An exposed β-strand poses a particular chemical problem. Its backbone offers hydrogen bonds to almost any partner strand, so a selective binder must also suit the mixed hydrophobic, polar and charged side chains around it. Here the target is lipoate--protein ligase from a Spirochaetota bacterium, and the site is a strand near its N-terminus, with a helix on one side and a neighboring stretch of sheet.

Target sequence: MSIHVVLKNPGEKLVHIDIDFEKSTISWIHISGDFFLYPEEAIGDIEQALLGLPVDPQLIEQNICTLIKNNDIEMVGISVSTIVQGIQEAFAQS

The starting design is a 66-residue minibinder: MRVEFALYRLGDRYAVVNIYEYEDGRKTYYIRVYDDNGRLLNAYREEYVDYTDDELEEIVFNLLAQ

This is the structural model for those sequences.
């Protein structure tokens, strides 16, 4: 059963995060919304990089930032901090 | 009865929505709006309604913007 989080932060687009946890780790995640990534498929790469990670904000941030740097990903209308925030807020309500 | 929840964030405010689904598919929503310190600012409910996900989203963001 997924947890729904919908975020609208200043200067960003609307972001939906659907997420499931198992034993305090991310077992499934889908990130969608009005934002853009270049290349377009990069959101799937971010989702895959998060699978199996514990809910640890520094670790999550580091993994996403490393992926962005290594693959020259551009993010428009969404930030790494909003993704981390959505995961943390979903986990707090689980 | 099924119990679900969703969280909606608009900037420095967020709403926790508890969703109670009845056997006939209608739902009751309890909507609690908080500031970033966790202080409850307002509470609302929509009893025994048949809102779509988009309708709920619009309602909740309007409440957050007040």
């Amino acid at each position: 059963m997924s947890i729904h989080v919908v975020l609208k932060n200043p200067g960003e687009k609307l972001v939906h995060i659907d997420i499931d946890f198992e034993k305090s780790t991310i077992s499934w995640i889908h990130i969608s919304g009005d934002f853009f990534l270049y290349p377009e498929e990069a959101i799937g790469d971010i989702e895959q990089a998060l699978l199996g990670l514990p809910v640890d904000p520094q670790l999550i941030e580091q993994n996403i930032c490393t992926l962005i740097k290594n693959n020259d990903i551009e993010m428009v209308g969404i930030s790494v901090s909003t993704i981390v925030q959505g995961i943390q807020e979903a986990f707090a309500q689980s | 009865m099924r119990v679900e929840f969703a969280l909606y964030r608009l900037g420095d405010r967020y709403a926790v929505v508890n969703i109670y689904e009845y056997e006939d598919g209608r739902k009751t929503y309890y909507i609690r709006v908080y500031d970033d310190n966790g202080r409850l600012l307002n509470a609302y409910r929509e009893e025994y309604v048949d809102y779509t996900d988009d309708e709920l989203e619009e309602i909740v963001f309007n409440l957050l913007a007040q």

The binder's first strand and the following loop pair with the backbone of target His4, Val6 and Lys8. Binder Phe5, Leu7 and Arg9 face the target helix, which carries Gln85, Glu89 and Gln93, while Glu57 and Phe61 reach the site from the binder's own helix. All structures and binding effects here are computed, and none has been checked by experiment. Each design is made from the running best and compared with it.

## Design 1: Phe5Ile

Binder Phe5 rests against target Ile3 and Gln93, and Phe5Ile trades its ring for a smaller aliphatic group. The predicted effect is strongly negative. No reliable bound arrangement emerges, so there are no new contacts to inspect. Isoleucine branches at the β-carbon, next to the backbone, and that shape may fit poorly here.

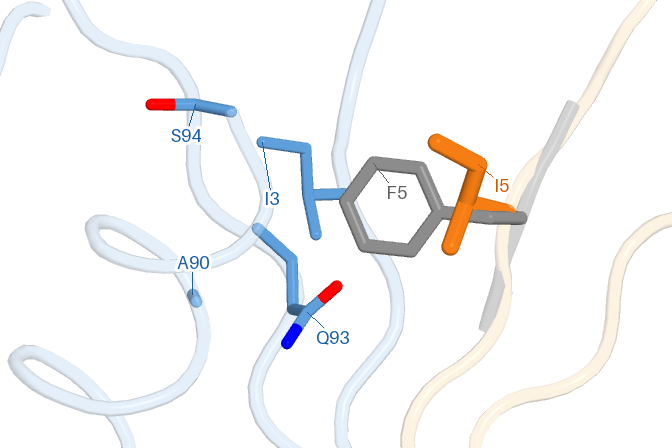
Phe5Ile overlaid on the earlier pose near target Ile3 and Gln93, with the old side chain gray, the new one orange and target residues blue. Here and below, any dashes link polar atoms that lie close in one sampled model; the description keeps to bonds found in a majority of the models.

## Design 2: Phe5Gln

Phe5Gln puts a flexible, polar side chain where the ring meets target Ile3 and Gln93. The predicted effect is positive, and this becomes the running best. Gln5 only grazes target His4 and Gln93, so its contacts do not explain the gain. A slimmer chain may be easier to accommodate at this end of the strand.

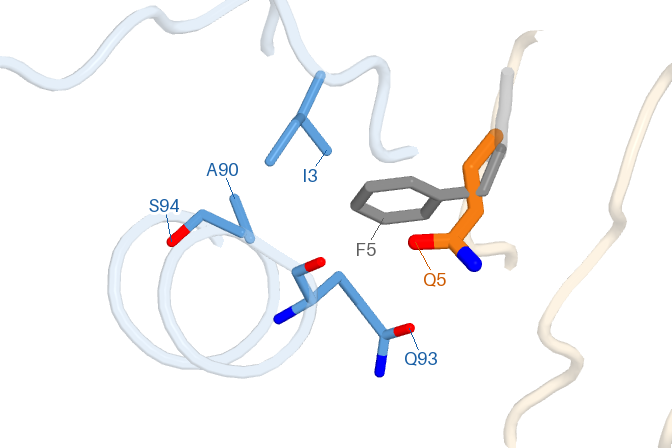
Phe5Gln beside target Ile3, Ala90, Gln93 and Ser94.

## Design 3: Arg9Asn + Leu10Tyr

Binder Arg9 makes backbone hydrogen bonds with target Val6 and Lys8, lies against target Leu7 and Glu89, and forms a salt bridge with Glu89. Binder Leu10 touches Lys8. Arg9Asn + Leu10Tyr has a large negative predicted effect, leaving the binder's placement uncertain. Short, neutral asparagine cannot keep the salt bridge, a plausible cause, although the tyrosine may also contribute.

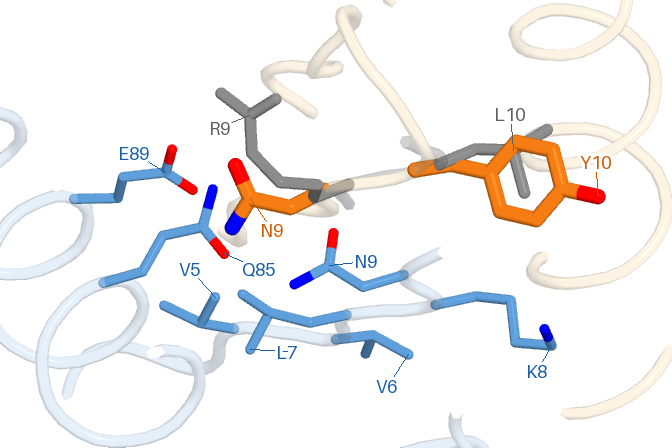
Arg9Asn + Leu10Tyr overlaid on the earlier pose near target Leu7, Lys8 and Glu89.

## Design 4: Gln5Thr + Tyr8Leu

Gln5Thr + Tyr8Leu alters both faces of the binder strand: Gln5 grazes target His4 and Gln93, while Tyr8 covers target Val6. Together their predicted effect is strongly negative. Thr5 lightly touches target Ile3, His4 and Gln93, and Leu8 still meets Val6, but binder Ala6 loses contact with His4 and binder Phe61 with target Lys8. Either β-branching at position 5 or removal of the ring at position 8 could disturb the fit.

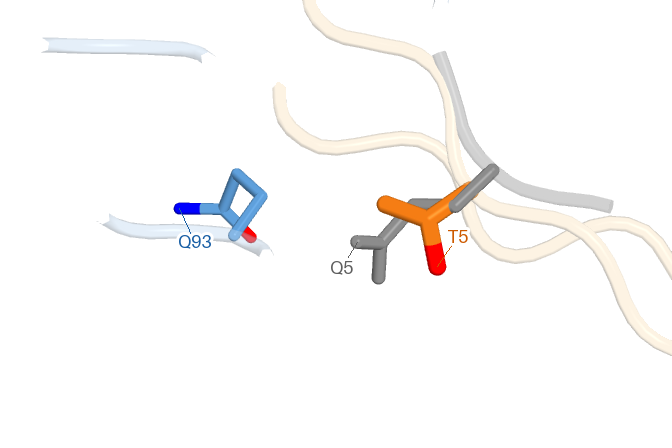
Gln5Thr beside target Gln93.

## Design 5: Leu7Thr

Binder Leu7 pairs with the backbone of target His4 and Val6, and its side chain sits among target Val5, Glu89 and Gln93. For Leu7Thr, the predicted effect is sharply negative, and the complex cannot be modeled with confidence. Threonine probably brings a hydroxyl against hydrophobic Val5, where it would give up water without gaining a good partner.

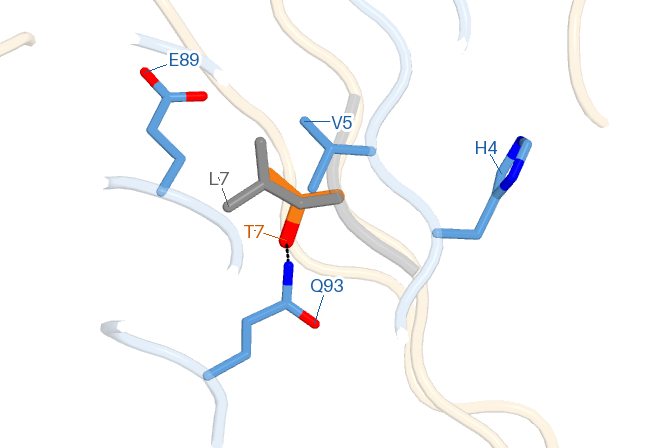
Leu7Thr among target His4, Val5, Glu89 and Gln93.

## Design 6: Gln5Met

Gln5Met exchanges the amide that grazes target His4 and Gln93 for a nonpolar chain of similar length. The predicted effect is about neutral, so Gln5 stays. Met5 settles against Gln93. The similar outcomes suggest that shape matters more than polarity here, since both residues are flexible and unbranched near the backbone.

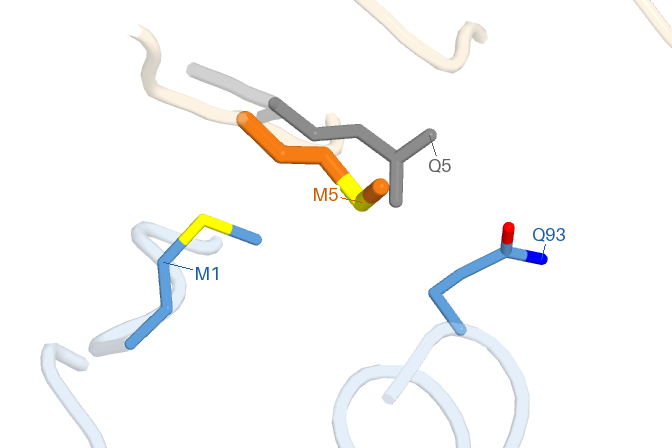
Gln5Met with target Met1 and Gln93.

## Design 7: Arg9Glu + Glu57Arg

Binder Arg9 forms the salt bridge to target Glu89, and binder Glu57 hydrogen-bonds to target His16. Arg9Glu + Glu57Arg swaps their charges. The predicted effect is strongly negative, with no dependable model of the complex. The net charge is unchanged, but an acid would now face Glu89, and His16 would lose its carboxylate partner. Either change could be responsible.

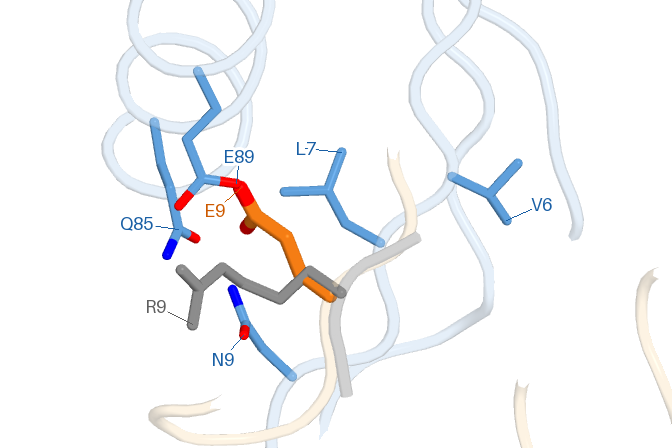
Arg9Glu overlaid on the earlier pose near target Leu7, Gln85 and Glu89.

## Design 8: Leu7Trp

Leu7Trp places a large indole where leucine meets target Val5, Glu89 and Gln93. Its predicted effect is heavily negative, and the binder has no well-defined position. The space between the target's strand and helix is probably too small for tryptophan, and crowding there could pry the paired backbones apart.

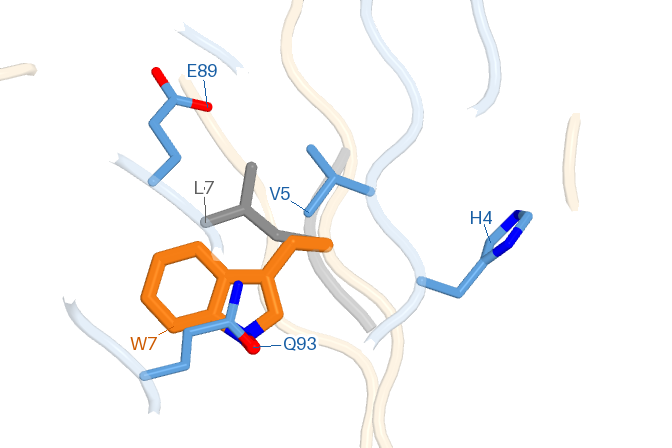
Leu7Trp among target His4, Val5, Glu89 and Gln93.

## Design 9: Phe61Leu

From the binder helix, Phe61 lies across target Val6, Lys8 and Leu14. Phe61Leu keeps the position hydrophobic but makes it smaller. The predicted effect is large and negative. Leu61 only brushes Leu14, while binder Ala6 loses contact with target His4 and binder Val16 with target Gln93. The broad ring seems to cover this patch and help seat the rest of the binder.

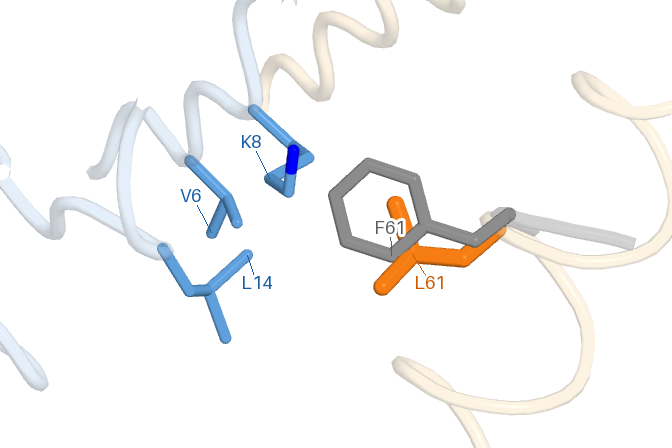
Phe61Leu facing target Val6, Lys8 and Leu14.

## Design 10: Arg9Gln

Arg9Gln retains a fairly long polar chain beside target Leu7 but removes the charge that pairs with target Glu89. The predicted effect is strongly negative, and no trustworthy complex results. This single replacement shows that the prediction depends on arginine itself, probably through its charge and reach.

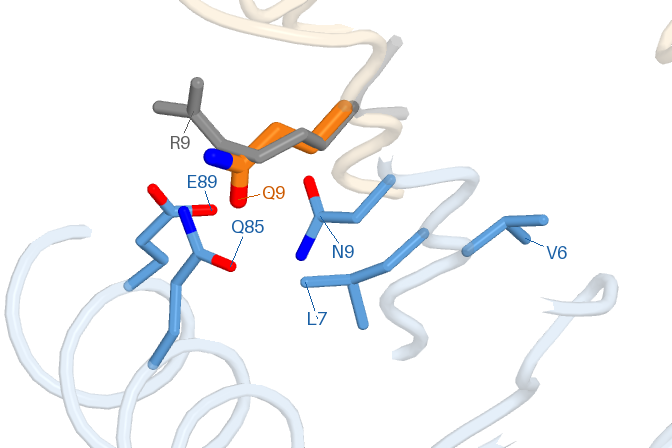
Arg9Gln overlaid on the earlier pose near target Leu7, Gln85 and Glu89.

## Design 11: Arg9Tyr

Arg9Tyr offers a ring and a hydroxyl where arginine contacts target Leu7 and Glu89. Here too the predicted effect is strongly negative, with the binding geometry unresolved. Tyrosine can donate a hydrogen bond to a carboxylate, but it is neutral and rigid, and likely cannot follow arginine's path to Glu89.

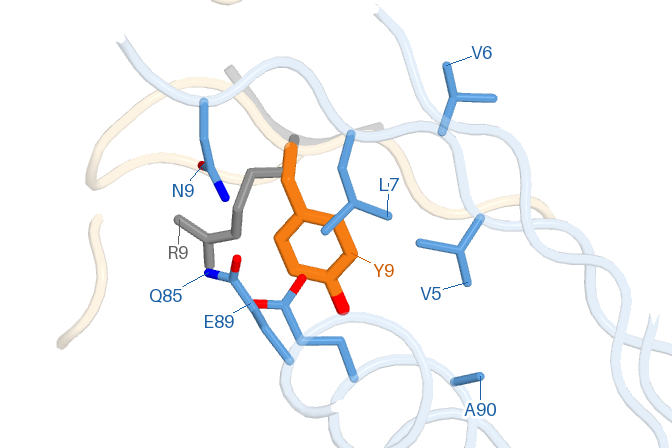
Arg9Tyr overlaid on the earlier pose near target Val5, Leu7, Gln85 and Glu89.

## Design 12: Glu57Lys

Glu57Lys reverses the charge of the binder residue that hydrogen-bonds to target His16. A large negative predicted effect follows, and the binder cannot be placed reliably. Glutamate can accept a hydrogen bond from histidine, whereas charged lysine can only donate, so the loss of an acceptor is a reasonable explanation.

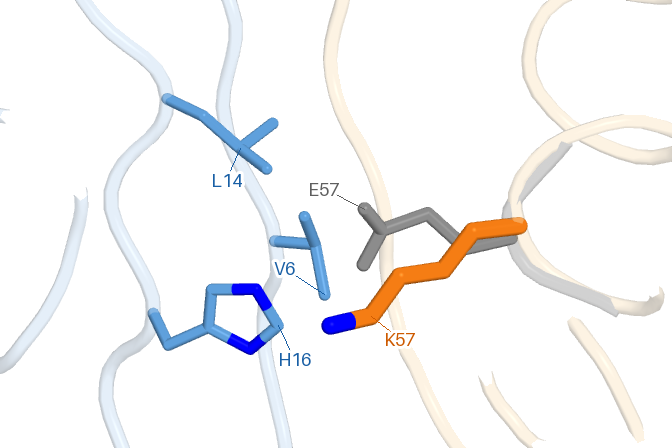
Glu57Lys overlaid on the earlier pose near target Val6, Leu14 and His16.

## Design 13: Arg9His

Arg9His substitutes an imidazole for the side chain that runs past target Leu7 to Glu89. The predicted effect is sharply negative, and the model is too uncertain to assign contacts. Histidine is shorter than arginine and mostly uncharged at neutral pH, so it probably cannot sustain the salt bridge either.

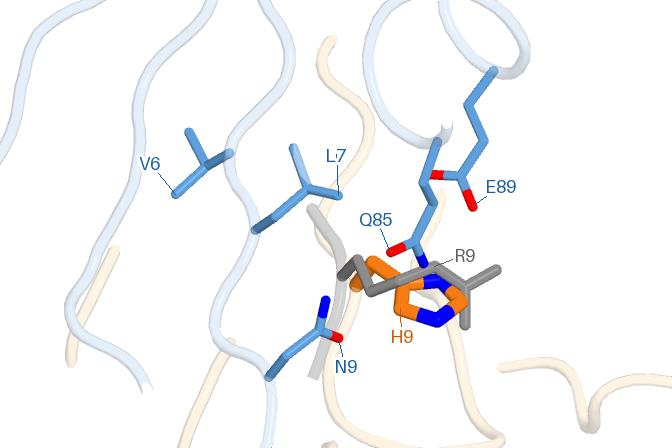
Arg9His with target Leu7, Gln85 and Glu89.

## Design 14: Phe61Gln

Phe61Gln puts an amide in place of the ring covering target Val6, Lys8 and Leu14. This has a strongly negative predicted effect and yields no convincing bound structure. Taken with Phe61Leu, it suggests that the patch needs a side chain that is both broad and nonpolar.

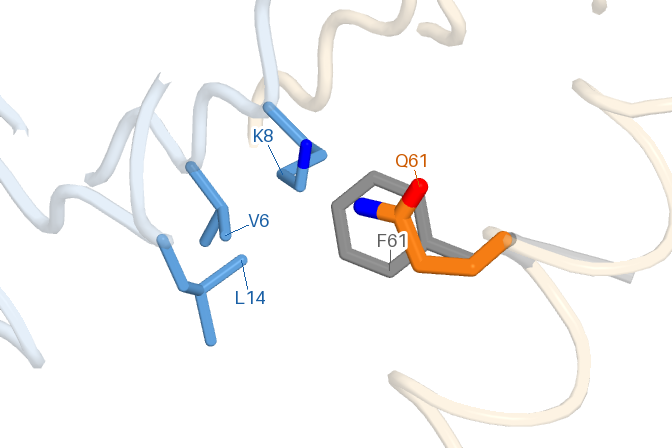
Phe61Gln overlaid on the earlier pose near target Val6, Lys8 and Leu14.

## Design 15: Glu57His

With Glu57His, the binder's hydrogen-bond partner for target His16 becomes another histidine. The predicted effect is heavily negative, and the docking is uncertain. Although histidine can accept a hydrogen bond, it lacks glutamate's negative charge and geometry, which this contact may require.

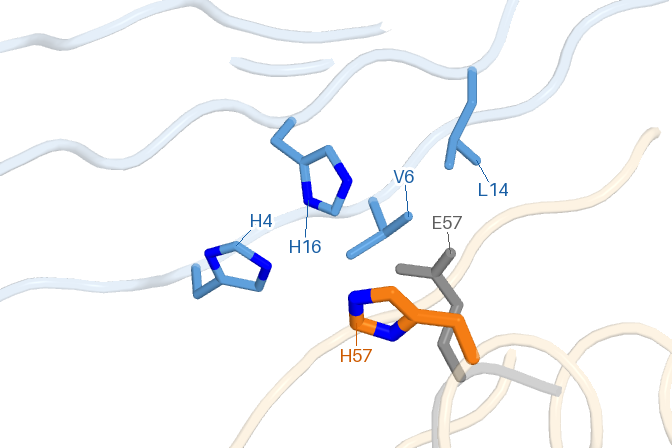
Glu57His with target His4, Val6, Leu14 and His16.

## Design 16: Leu7Ile

Leu7Ile moves the branch point of the side chain lying among target Val5, Glu89 and Gln93. The predicted effect is essentially neutral, and the running best keeps leucine. Ile7 preserves the backbone bonds to target His4 and Val6 and the contacts with Val5 and Gln93, but not with Glu89. Since β-branching is tolerated here, threonine's earlier problem is more likely its polarity.

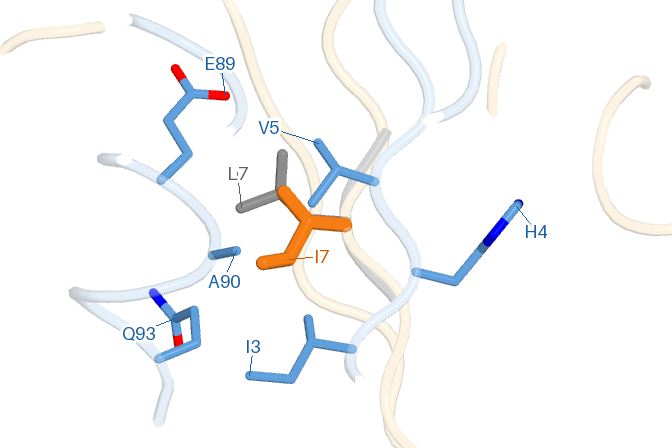
Leu7Ile among target His4, Val5, Glu89 and Gln93.

## Design 17: Leu7Val

Leu7Val takes a carbon from the side chain touching target Val5, Glu89 and Gln93. The predicted effect is positive, so Val7 joins Gln5 in the running best. Valine makes the same contacts as isoleucine, so contacts alone do not explain its advantage. Its compactness and preference for β-strands may help. It is also nearly the shape of threonine, which reinforces the case for a nonpolar residue.

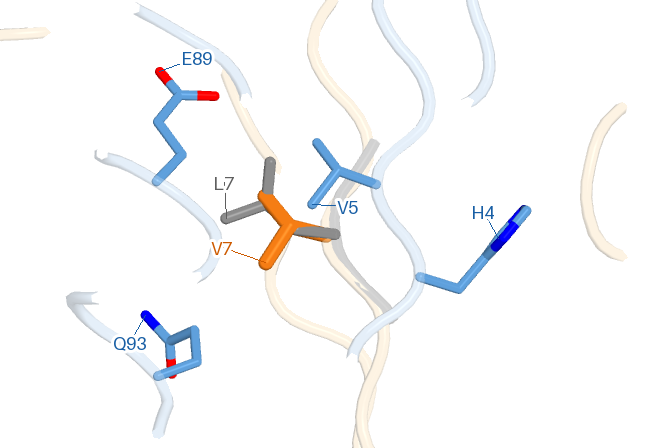
Leu7Val among target His4, Val5, Glu89 and Gln93.

## Design 18: Gln5Ile

With Val7 in place, binder Gln5 lightly touches target Ile3, His4 and Gln93. Gln5Ile has a strongly negative predicted effect and gives no credible binding arrangement. Isoleucine has now fared badly here in two backgrounds, consistent with a penalty for β-branching that does not apply at position 7.

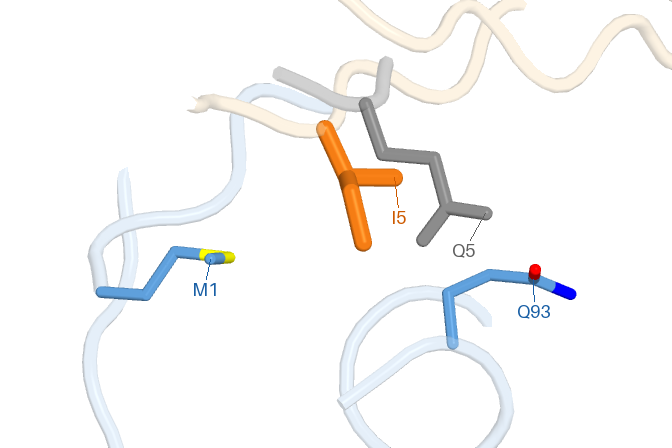
Gln5Ile with target Met1 and Gln93.

## Design 19: Gln5Leu + Gly11Tyr

Binder Gln5 skims target Ile3, His4 and Gln93, while Gly11, in the binder loop, makes a backbone hydrogen bond to target Lys8. For Gln5Leu + Gly11Tyr the predicted effect is positive, and both replacements enter the running best.

Leu5 nestles against Ile3 and Gln93 and adds a backbone hydrogen bond with His4. Tyr11 keeps the bond to Lys8 and lays its side chain along target Lys8, Asn9 and Pro10. Meanwhile, binder Arg9 loses contact with target Gln85, and binder Phe61 with Lys8. The gains at both ends of the strand seem to outweigh these losses, but neither replacement can be credited alone.

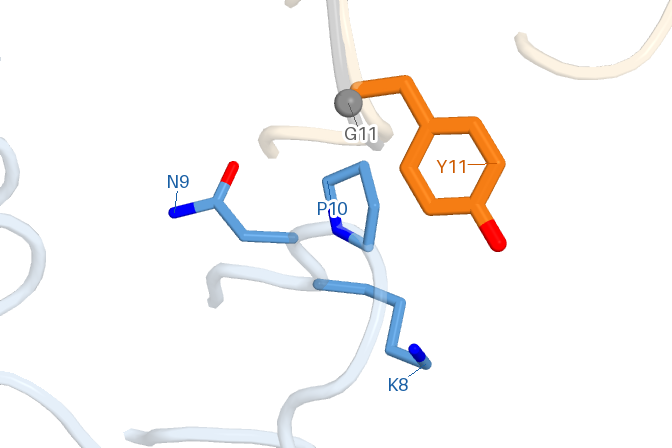
Gly11Tyr beside target Lys8, Asn9 and Pro10.

## What this target wants

The overall best is design 19, which carries Phe5Leu + Leu7Val + Gly11Tyr relative to the start. Their combined predicted effect is strongly positive, and the interface is modeled with confidence.

Final sequence: MRVELAVYRLYDRYAVVNIYEYEDGRKTYYIRVYDDNGRLLNAYREEYVDYTDDELEEIVFNLLAQ

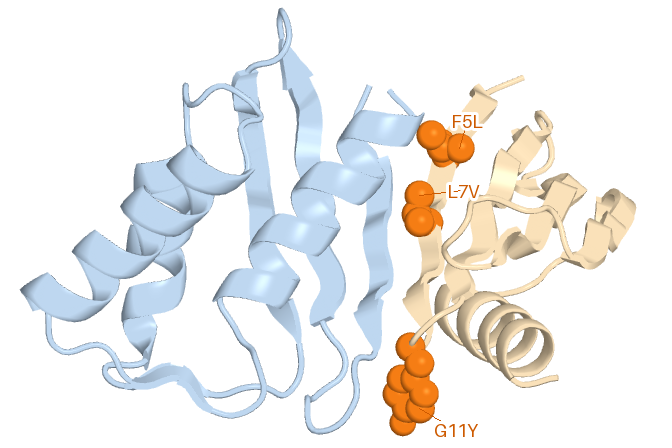
The whole final complex, with the target pale blue, the binder pale orange and the side chains that differ from the start as orange spheres.

The predictions favor a binder that pairs with the backbone of target His4, Val6 and Lys8 through its own positions 5, 7, 9 and 11. Three starting side chains appear to anchor this pairing: Arg9 in a salt bridge with target Glu89, Glu57 in a hydrogen bond with target His16, and Phe61 over target Val6 and Leu14. Every design that replaces one of them has a large negative predicted effect, which argues for keeping a long cation, a carboxylate and a broad nonpolar ring, respectively.

At binder position 7, the predictions favor a small aliphatic residue against target Val5 and Gln93. Valine does best, leucine and isoleucine are acceptable, and polar threonine and bulky tryptophan are disfavored. Position 5 accepts glutamine, methionine or, alongside Tyr11, leucine. β-Branching appears worth avoiding there, with clearer evidence for isoleucine than for threonine.

Tyrosine at binder position 11 extends the modeled interface onto the target loop, though its separate contribution is unknown. Binder Tyr8 and Leu10, which cover target Val6 and Lys8, are replaced only in combinations that fare poorly, so keeping them is the cautious reading of the predictions.